How can a small helical protein grip a surface where aromatic rings, which favor burial, lie among charged groups, which favor water? This is the problem posed by glutathione S-transferase, approached here with an 82-residue minibinder. Every structure and every effect on binding described below is computed rather than measured.

Target sequence: MTIELHYWPTPNGWKISIALEEMGLPYNTHFVNIGAGDQFKPDFLKIAPNNRMPAIVDPDGPDGTPISIFESGAILQYLARKTGQFYGETERDRVAVDQWLMWQMGGLGPMAGQAHHFLKYAPAMEPPNDLPYAKDRYRNETARLLGVMNKQLAENRFVAGEFYSIADMAIWPWASLWEGQEQRLDDKPHLARWLDEVGARPAVQKGRALAADQRSDVTTDREAQKVLFGKRD

Starting binder, the first running best: MTEEERNEELRRLDAELDELIDEFFGLADEALEVPAGSSEWQRLYAEQMLVMERISRVNRKIRRLETGDDSDDDLVANLAYY

Structure prediction before any mutation:
Amino acid sequence: MTIELHYWPTPNGWKISIALEEMGLPYNTHFVNIGAGDQFKPDFLKIAPNNRMPAIVDPDGPDGTPISIFESGAILQYLARKTGQFYGETERDRVAVDQWLMWQMGGLGPMAGQAHHFLKYAPAMEPPNDLPYAKDRYRNETARLLGVMNKQLAENRFVAGEFYSIADMAIWPWASLWEGQEQRLDDKPHLARWLDEVGARPAVQKGRALAADQRSDVTTDREAQKVLFGKRD
Amino acid sequence: MTEEERNEELRRLDAELDELIDEFFGLADEALEVPAGSSEWQRLYAEQMLVMERISRVNRKIRRLETGDDSDDDLVANLAYY
């Protein structure tokens, strides 16, 4: 039976589309259009009470019964356990993966997201919101976090060690947007190498492209426009 | 606002939404032509998210005119969380 992915093409969504492609898991995509407020619909809240994508429903869950999962980090851990893939080979490996996964979930994701907000999105509001202290605060914390990662990657091929893992899948979507976070890459050569290496993976290319190839169906199909963008008849 | 004025504004907003959807997918097509993570890819992503904010604002205006509902979240303030 096929995994149901509730998704929108954003960094948190890409974590899961990348993981599904890497693991060779078949999936159906259900778009949660955050521009239309789909994240607040009652049927979605049943599987994602925090009103945010990504979320999955696996009809073939533990003991053969359906399970719904929200939180991108929990989804990644679930998929890695289900498939036996991308979670290292030893308990020490799994501890290393979990450290960097939690570092992404509690640190890099939220802080880089706030950096995007104050640097790019708040100035685009009406009226514009220009907040120099907030810009500096989140730019600098994001820089610190990427510096930590660059040091780790000086000694390791991937974030948790010499093996590619769900921690890399969680980090790459956010770290790949470093320019919008006003970060420097020229002083972070190990991060730059890792960004290129992970980004070149076929599954990463395919996972980050999910939804981008819907254009011809949506721009000419009124029912698809209603589903994806709230377009009226 | 008269009913005729409201209906004319709804048509204008619907046309604006069509243009924004075309712009969103035009940027998505451009992003497929460049390496993931590249400077151009990152710029295209940022442009797509700004278009999404405009789509959200247009949808909110439409909802307000159709139902009087002006309760909504501010997508721009929340994009950071997705």

What does D14Q do in the binder's first helix? Predicted binding is essentially unchanged, and the start stays the running best. The aspartate forms a salt bridge with target K231, whereas glutamine rests against target R232 instead, suggesting that the bridge is dispensable.

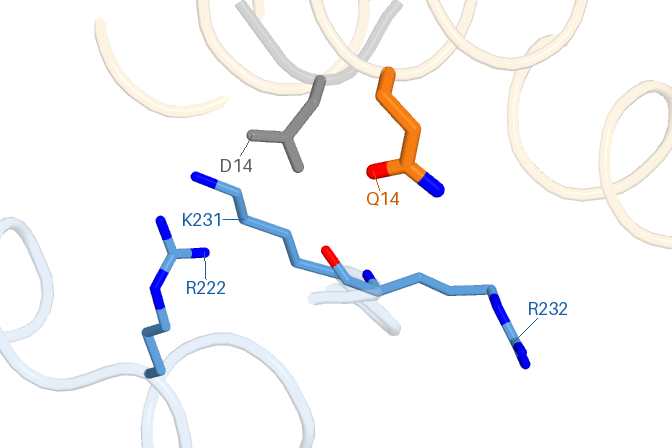
D14Q near target R222, K231 and R232, with the old side chain gray, the new one orange and target residues blue. These views use one predicted model apiece and draw its polar contacts as dashes; the text follows the consensus of the predictions, so the two can differ.

What if D14V is paired with A77S in the third helix? This mutant is predicted to bind much more weakly. Binder A77 only grazes target H117 beforehand, and the mutant cannot be placed reliably. Valine's poor fit to helices may matter, but neither replacement is tested alone.

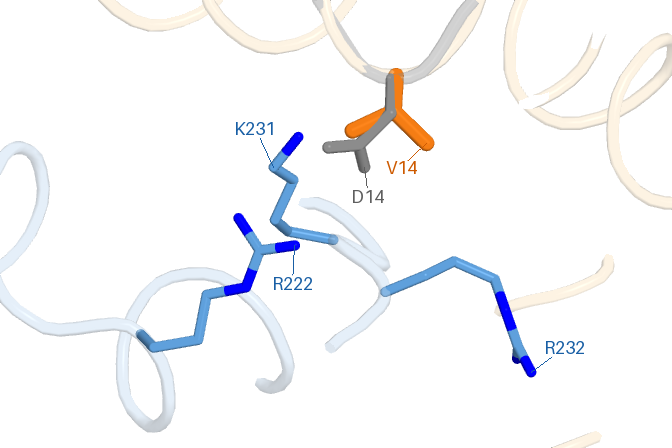
D14V overlaid on the earlier pose, near target R222, K231 and R232.

How do A36M and G37P fare in the loop after the first helix? They come out behind in the prediction. Binder A36 lightly brushes target Q205 and R208, while G37 has no lasting partner. With no dependable model of the mutant complex, crowding by methionine and stiffening by proline are only possibilities.

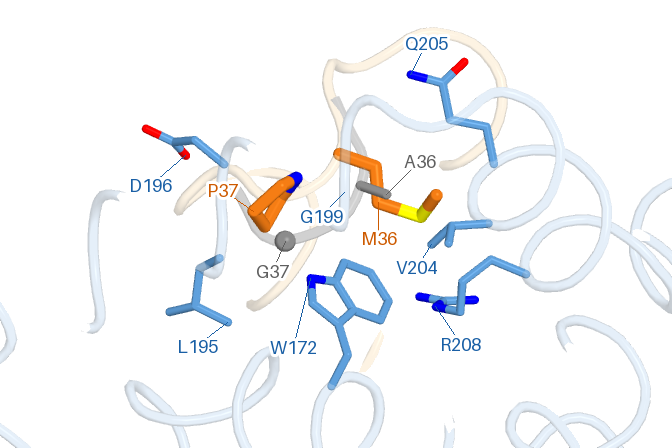
A36M and G37P near target W172, Q205 and R208.

Does L75M, in the third helix, make a difference? It is predicted to be neutral and is not kept. Leucine lies against target I34 and methionine against target F40, so one hydrophobic contact seems to stand in for another.

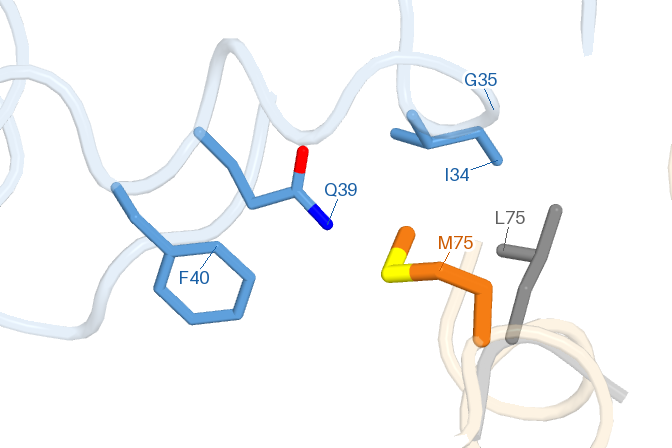
L75M beside target I34 and F40.

What about L79Y, a turn further along? Predicted binding is reduced. Leucine sits against target Y121, and the mutant has no trustworthy bound arrangement. A larger, rigid ring may not fit that space.

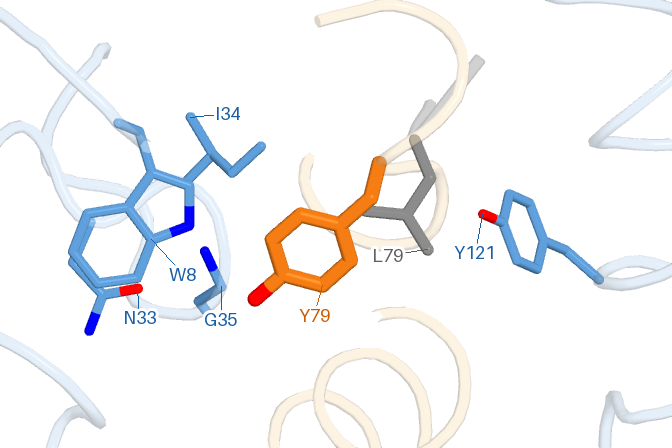
L79Y with target W8, I34 and Y121.

How does the binder's loop respond to A36L alone? The replacement is expected to reduce affinity, and the mutant's placement is uncertain. Since G37 is untouched this time, the result hints that alanine's spot near target Q205 and R208 has little room for bulk.

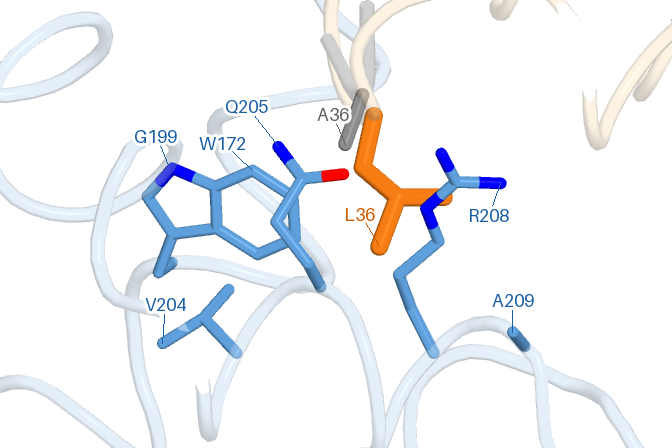
A36L overlaid on the earlier pose, near target W172, Q205 and R208.

What happens when I21Q puts an amide in the first helix? Predicted binding is improved, and this mutant becomes the running best. Isoleucine touches target F229; glutamine keeps that contact and also reaches target K231. Its methylenes and polar tip may suit a border between ring and charge. The gain comes even though binder D14 loses its salt bridge to target K231 and binder N59 its hydrogen bond to the target F229 backbone.

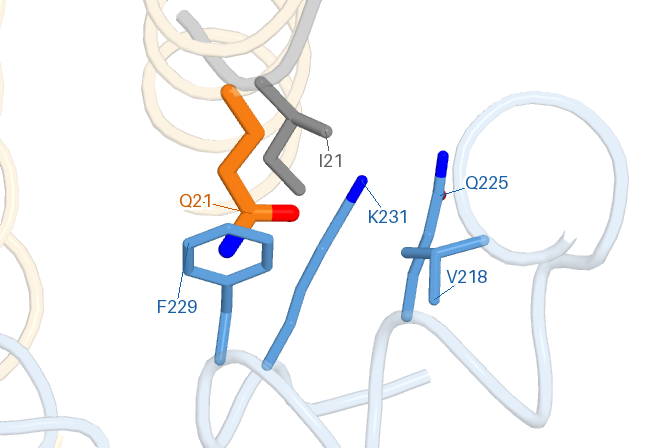
I21Q beside target F229 and K231.

With Q21 in place, what does L50M do in the second helix? The mutant is predicted to bind more weakly. Methionine retains leucine's contact with target Y121 and adds target A124, while binder F25 parts from target L228. These shifts do not clearly explain the decline.

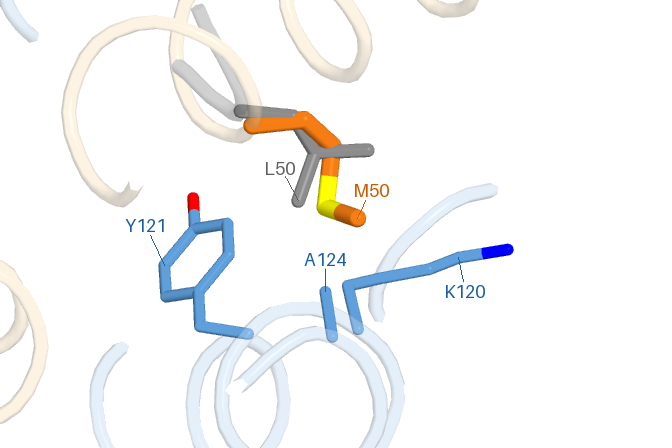
L50M near target K120, Y121 and A124.

Does shortening a side chain in the same helix with N59S matter? Predicted binding is about unchanged, and N59 stays. Asparagine and serine both hydrogen-bond to the backbone of target G35, so either polar group appears to serve.

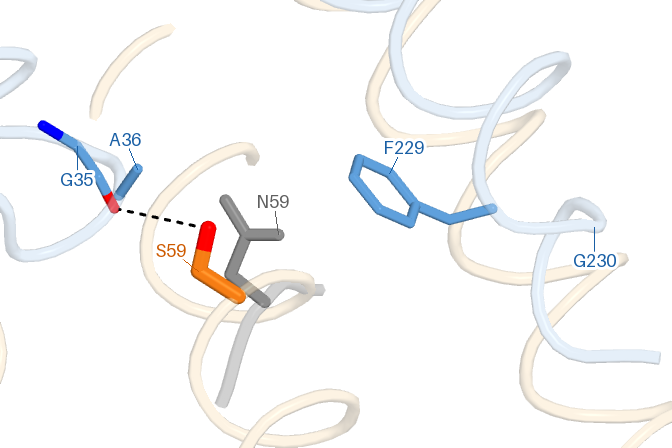
N59S near target G35 and F229.

What do the aromatic replacements L10W and D14Y bring to the first helix? They come out far behind in the prediction. In the running best, L10 skims target R232 and D14 forms a salt bridge with it. Tyrosine cannot supply that charge, but the mutant complex is too uncertain to assign a cause.

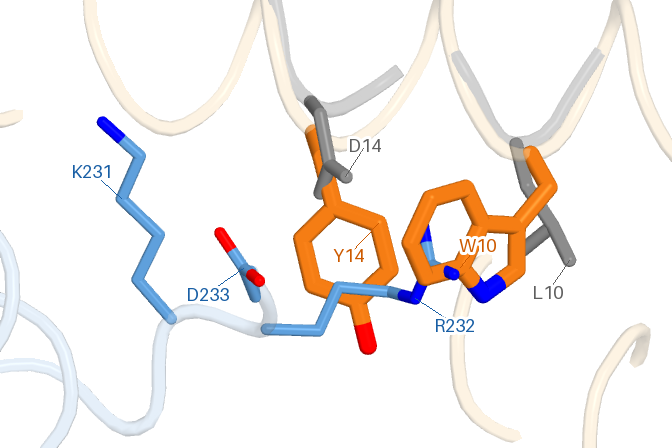
L10W and D14Y overlaid on the earlier pose, near target K231, R232 and D233.

What if A46D adds an acid to the second helix while E53V removes one? Predicted binding is greatly improved, and both join Q21 in the running best. Neither original residue has a stable target partner. Now V53 nestles against target Y121 and A124, while D46 just reaches target H116, K120 and G180. A compact hydrophobic group on that ring and methyl is a plausible reason, though the replacements are not separated. Contacts also shift elsewhere: binder F25 gains target W8 and binder L75 gains target I34, as binder Q21 and F24 leave target F229.

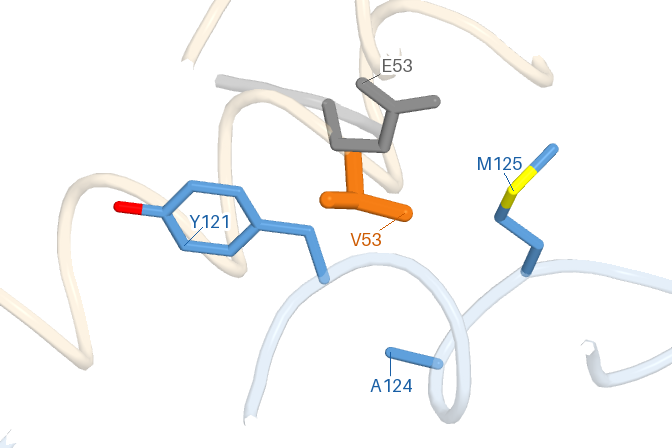
E53V beside target Y121, A124 and M125.

How does Y82H fare at the binder's C-terminus? It is predicted to be deleterious. Like tyrosine, histidine fits among target T10, I34, R52 and M53, with backbone hydrogen bonds to target T10 and N12. The contacts leave the loss unexplained, although the smaller, more polar ring may fill the pocket less well.

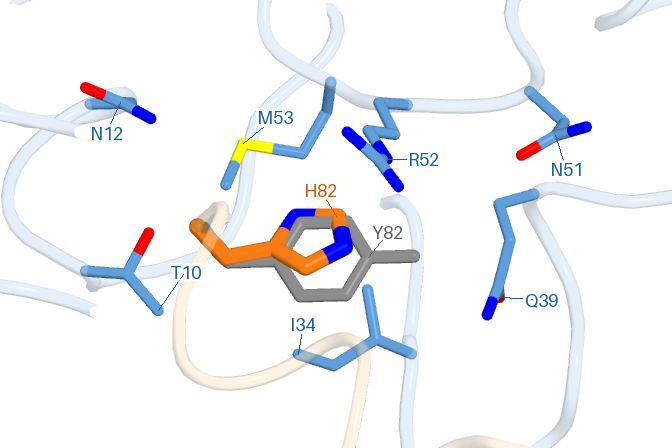
Y82H among target T10, N12, I34, R52 and M53.

What follows from V53D together with R57M in the second helix? The pair is expected to reduce affinity sharply. Aspartate gives up valine's contacts with target Y121 and A124 and only grazes target M125. Methionine loses arginine's salt bridge to target E126 and finds no steady partner. Either loss, or both, could be responsible.

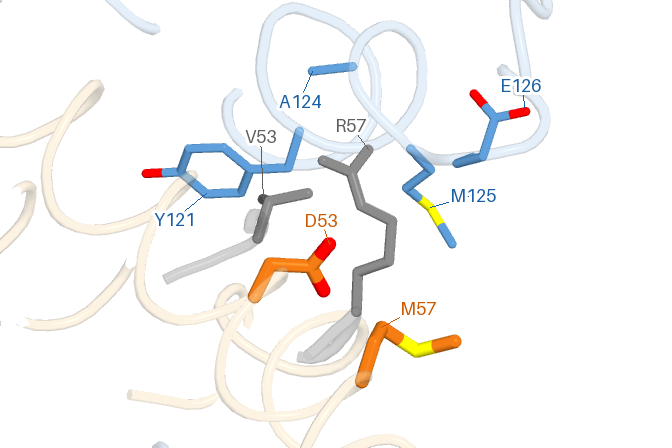
V53D and R57M near target Y121, A124, M125 and E126.

And L75Y with Y82F, in the third helix and tail? This mutant comes out behind in the prediction. Y75 leaves target I34 for target G35, A36, G37 and F40, while F82 keeps tyrosine's contacts. Binder V76 and N78 lose their hydrogen bonds to target H117 and R52, respectively. The bulkier residue 75 may shift the helix, but the missing hydroxyl at 82 could also count.

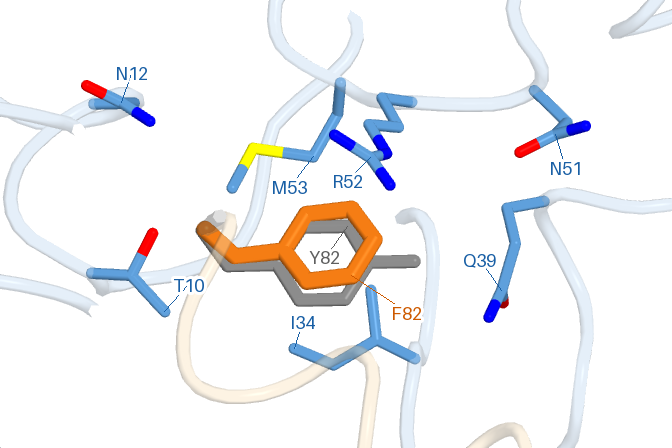
Y82F among target T10, I34, Q39, R52 and M53.

How does the third helix take L75R and L79M? Predicted binding is reduced. Residue 75 moves from target I34 to G37 and F40, and residue 79 from target Y121 to I34. Binder V76 also loses its hold on target H117 and Y121, suggesting that the leucines together seat this helix better.

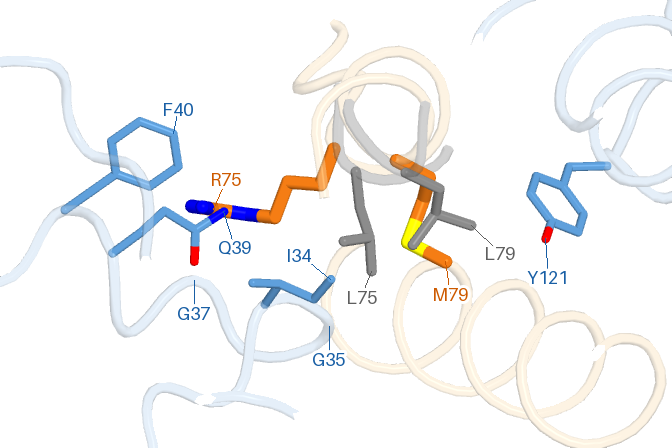
L75R and L79M near target I34, G37, F40 and Y121.

What is the effect of L17K in the first helix with N78H in the third? The pair is predicted to be neutral and is not carried forward. Lysine hydrogen-bonds to the target G35 backbone, where leucine has no regular contact, while histidine loses asparagine's hydrogen bond to target R52. The changes may cancel, or each may matter little.

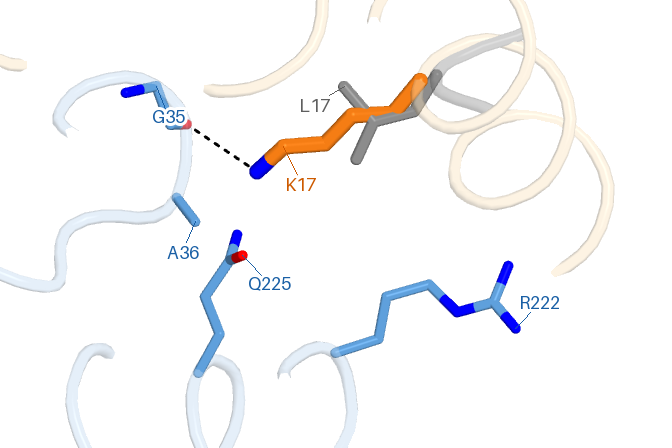
L17K near target G35, R222 and Q225.

What comes of A36E in the loop with Q42H in the second helix? The mutant is predicted to bind far more weakly. Glutamate gains a salt bridge to target R208 but loses alanine's contact with target W172, and binder A31 loses its backbone hydrogen bond to R208. Histidine still touches target L177 and E179, yet lacks glutamine's hydrogen bonds to the target backbone at S176, W178 and E179. The new charge pair apparently cannot make up for these losses.

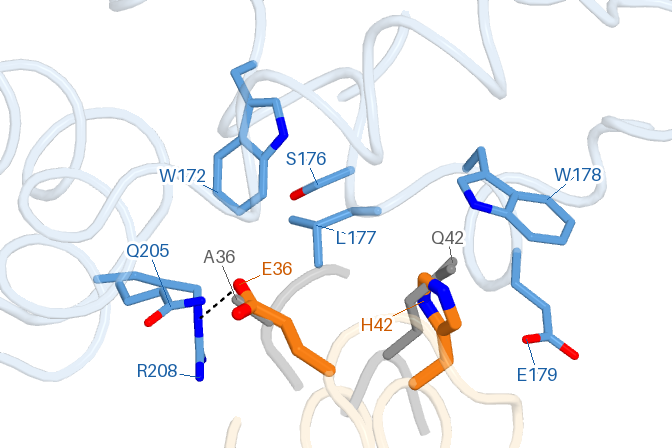
A36E and Q42H near target W172, S176, W178, E179 and R208.

The overall best design carries I21Q, A46D and E53V. It is predicted to bind far more tightly than the start, with a confidently modelled interface.

Its sequence: MTEEERNEELRRLDAELDELQDEFFGLADEALEVPAGSSEWQRLYDEQMLVMVRISRVNRKIRRLETGDDSDDDLVANLAYY

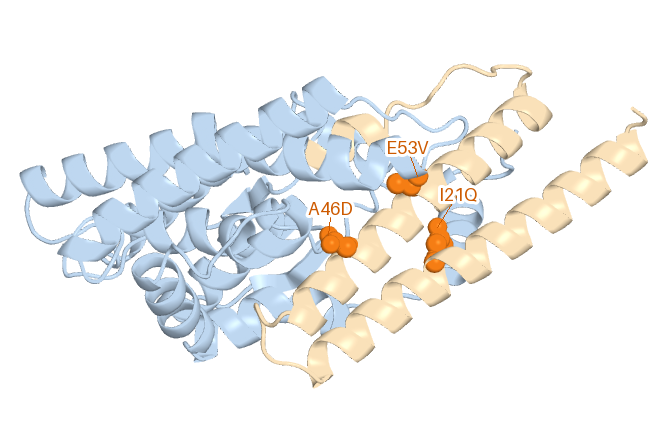
The whole final complex, with the target pale blue, the binder pale orange and side chains that differ from the start as orange spheres.

The predictions favor a binder that covers this target's hydrophobic patches with modest side chains: V53, M49, V76 and L79 around target Y121, and L75 against target I34. Binder aromatics supply further packing, F24 and F25 on target W8 and W41 and Y45 on target W14, though no mutant tests them. At binder position 82, tyrosine is favored over histidine in the pocket by target R52 and M53.

Polar groups are favored where they have partners, with binder Q42 bonding to the target backbone around W178 and binder R57 pairing with target E126. Glutamine is preferred to isoleucine at binder position 21, although its contacts do not persist in the final model, and the separate contribution of D46 is unknown.

The predictions disfavor larger residues at binder position 36, methionine at 50 and tyrosine at 79. On the evidence of paired replacements only, they also argue against an acid at 53, valine or tyrosine at 14, tyrosine or arginine at 75, and giving up Q42 or R57.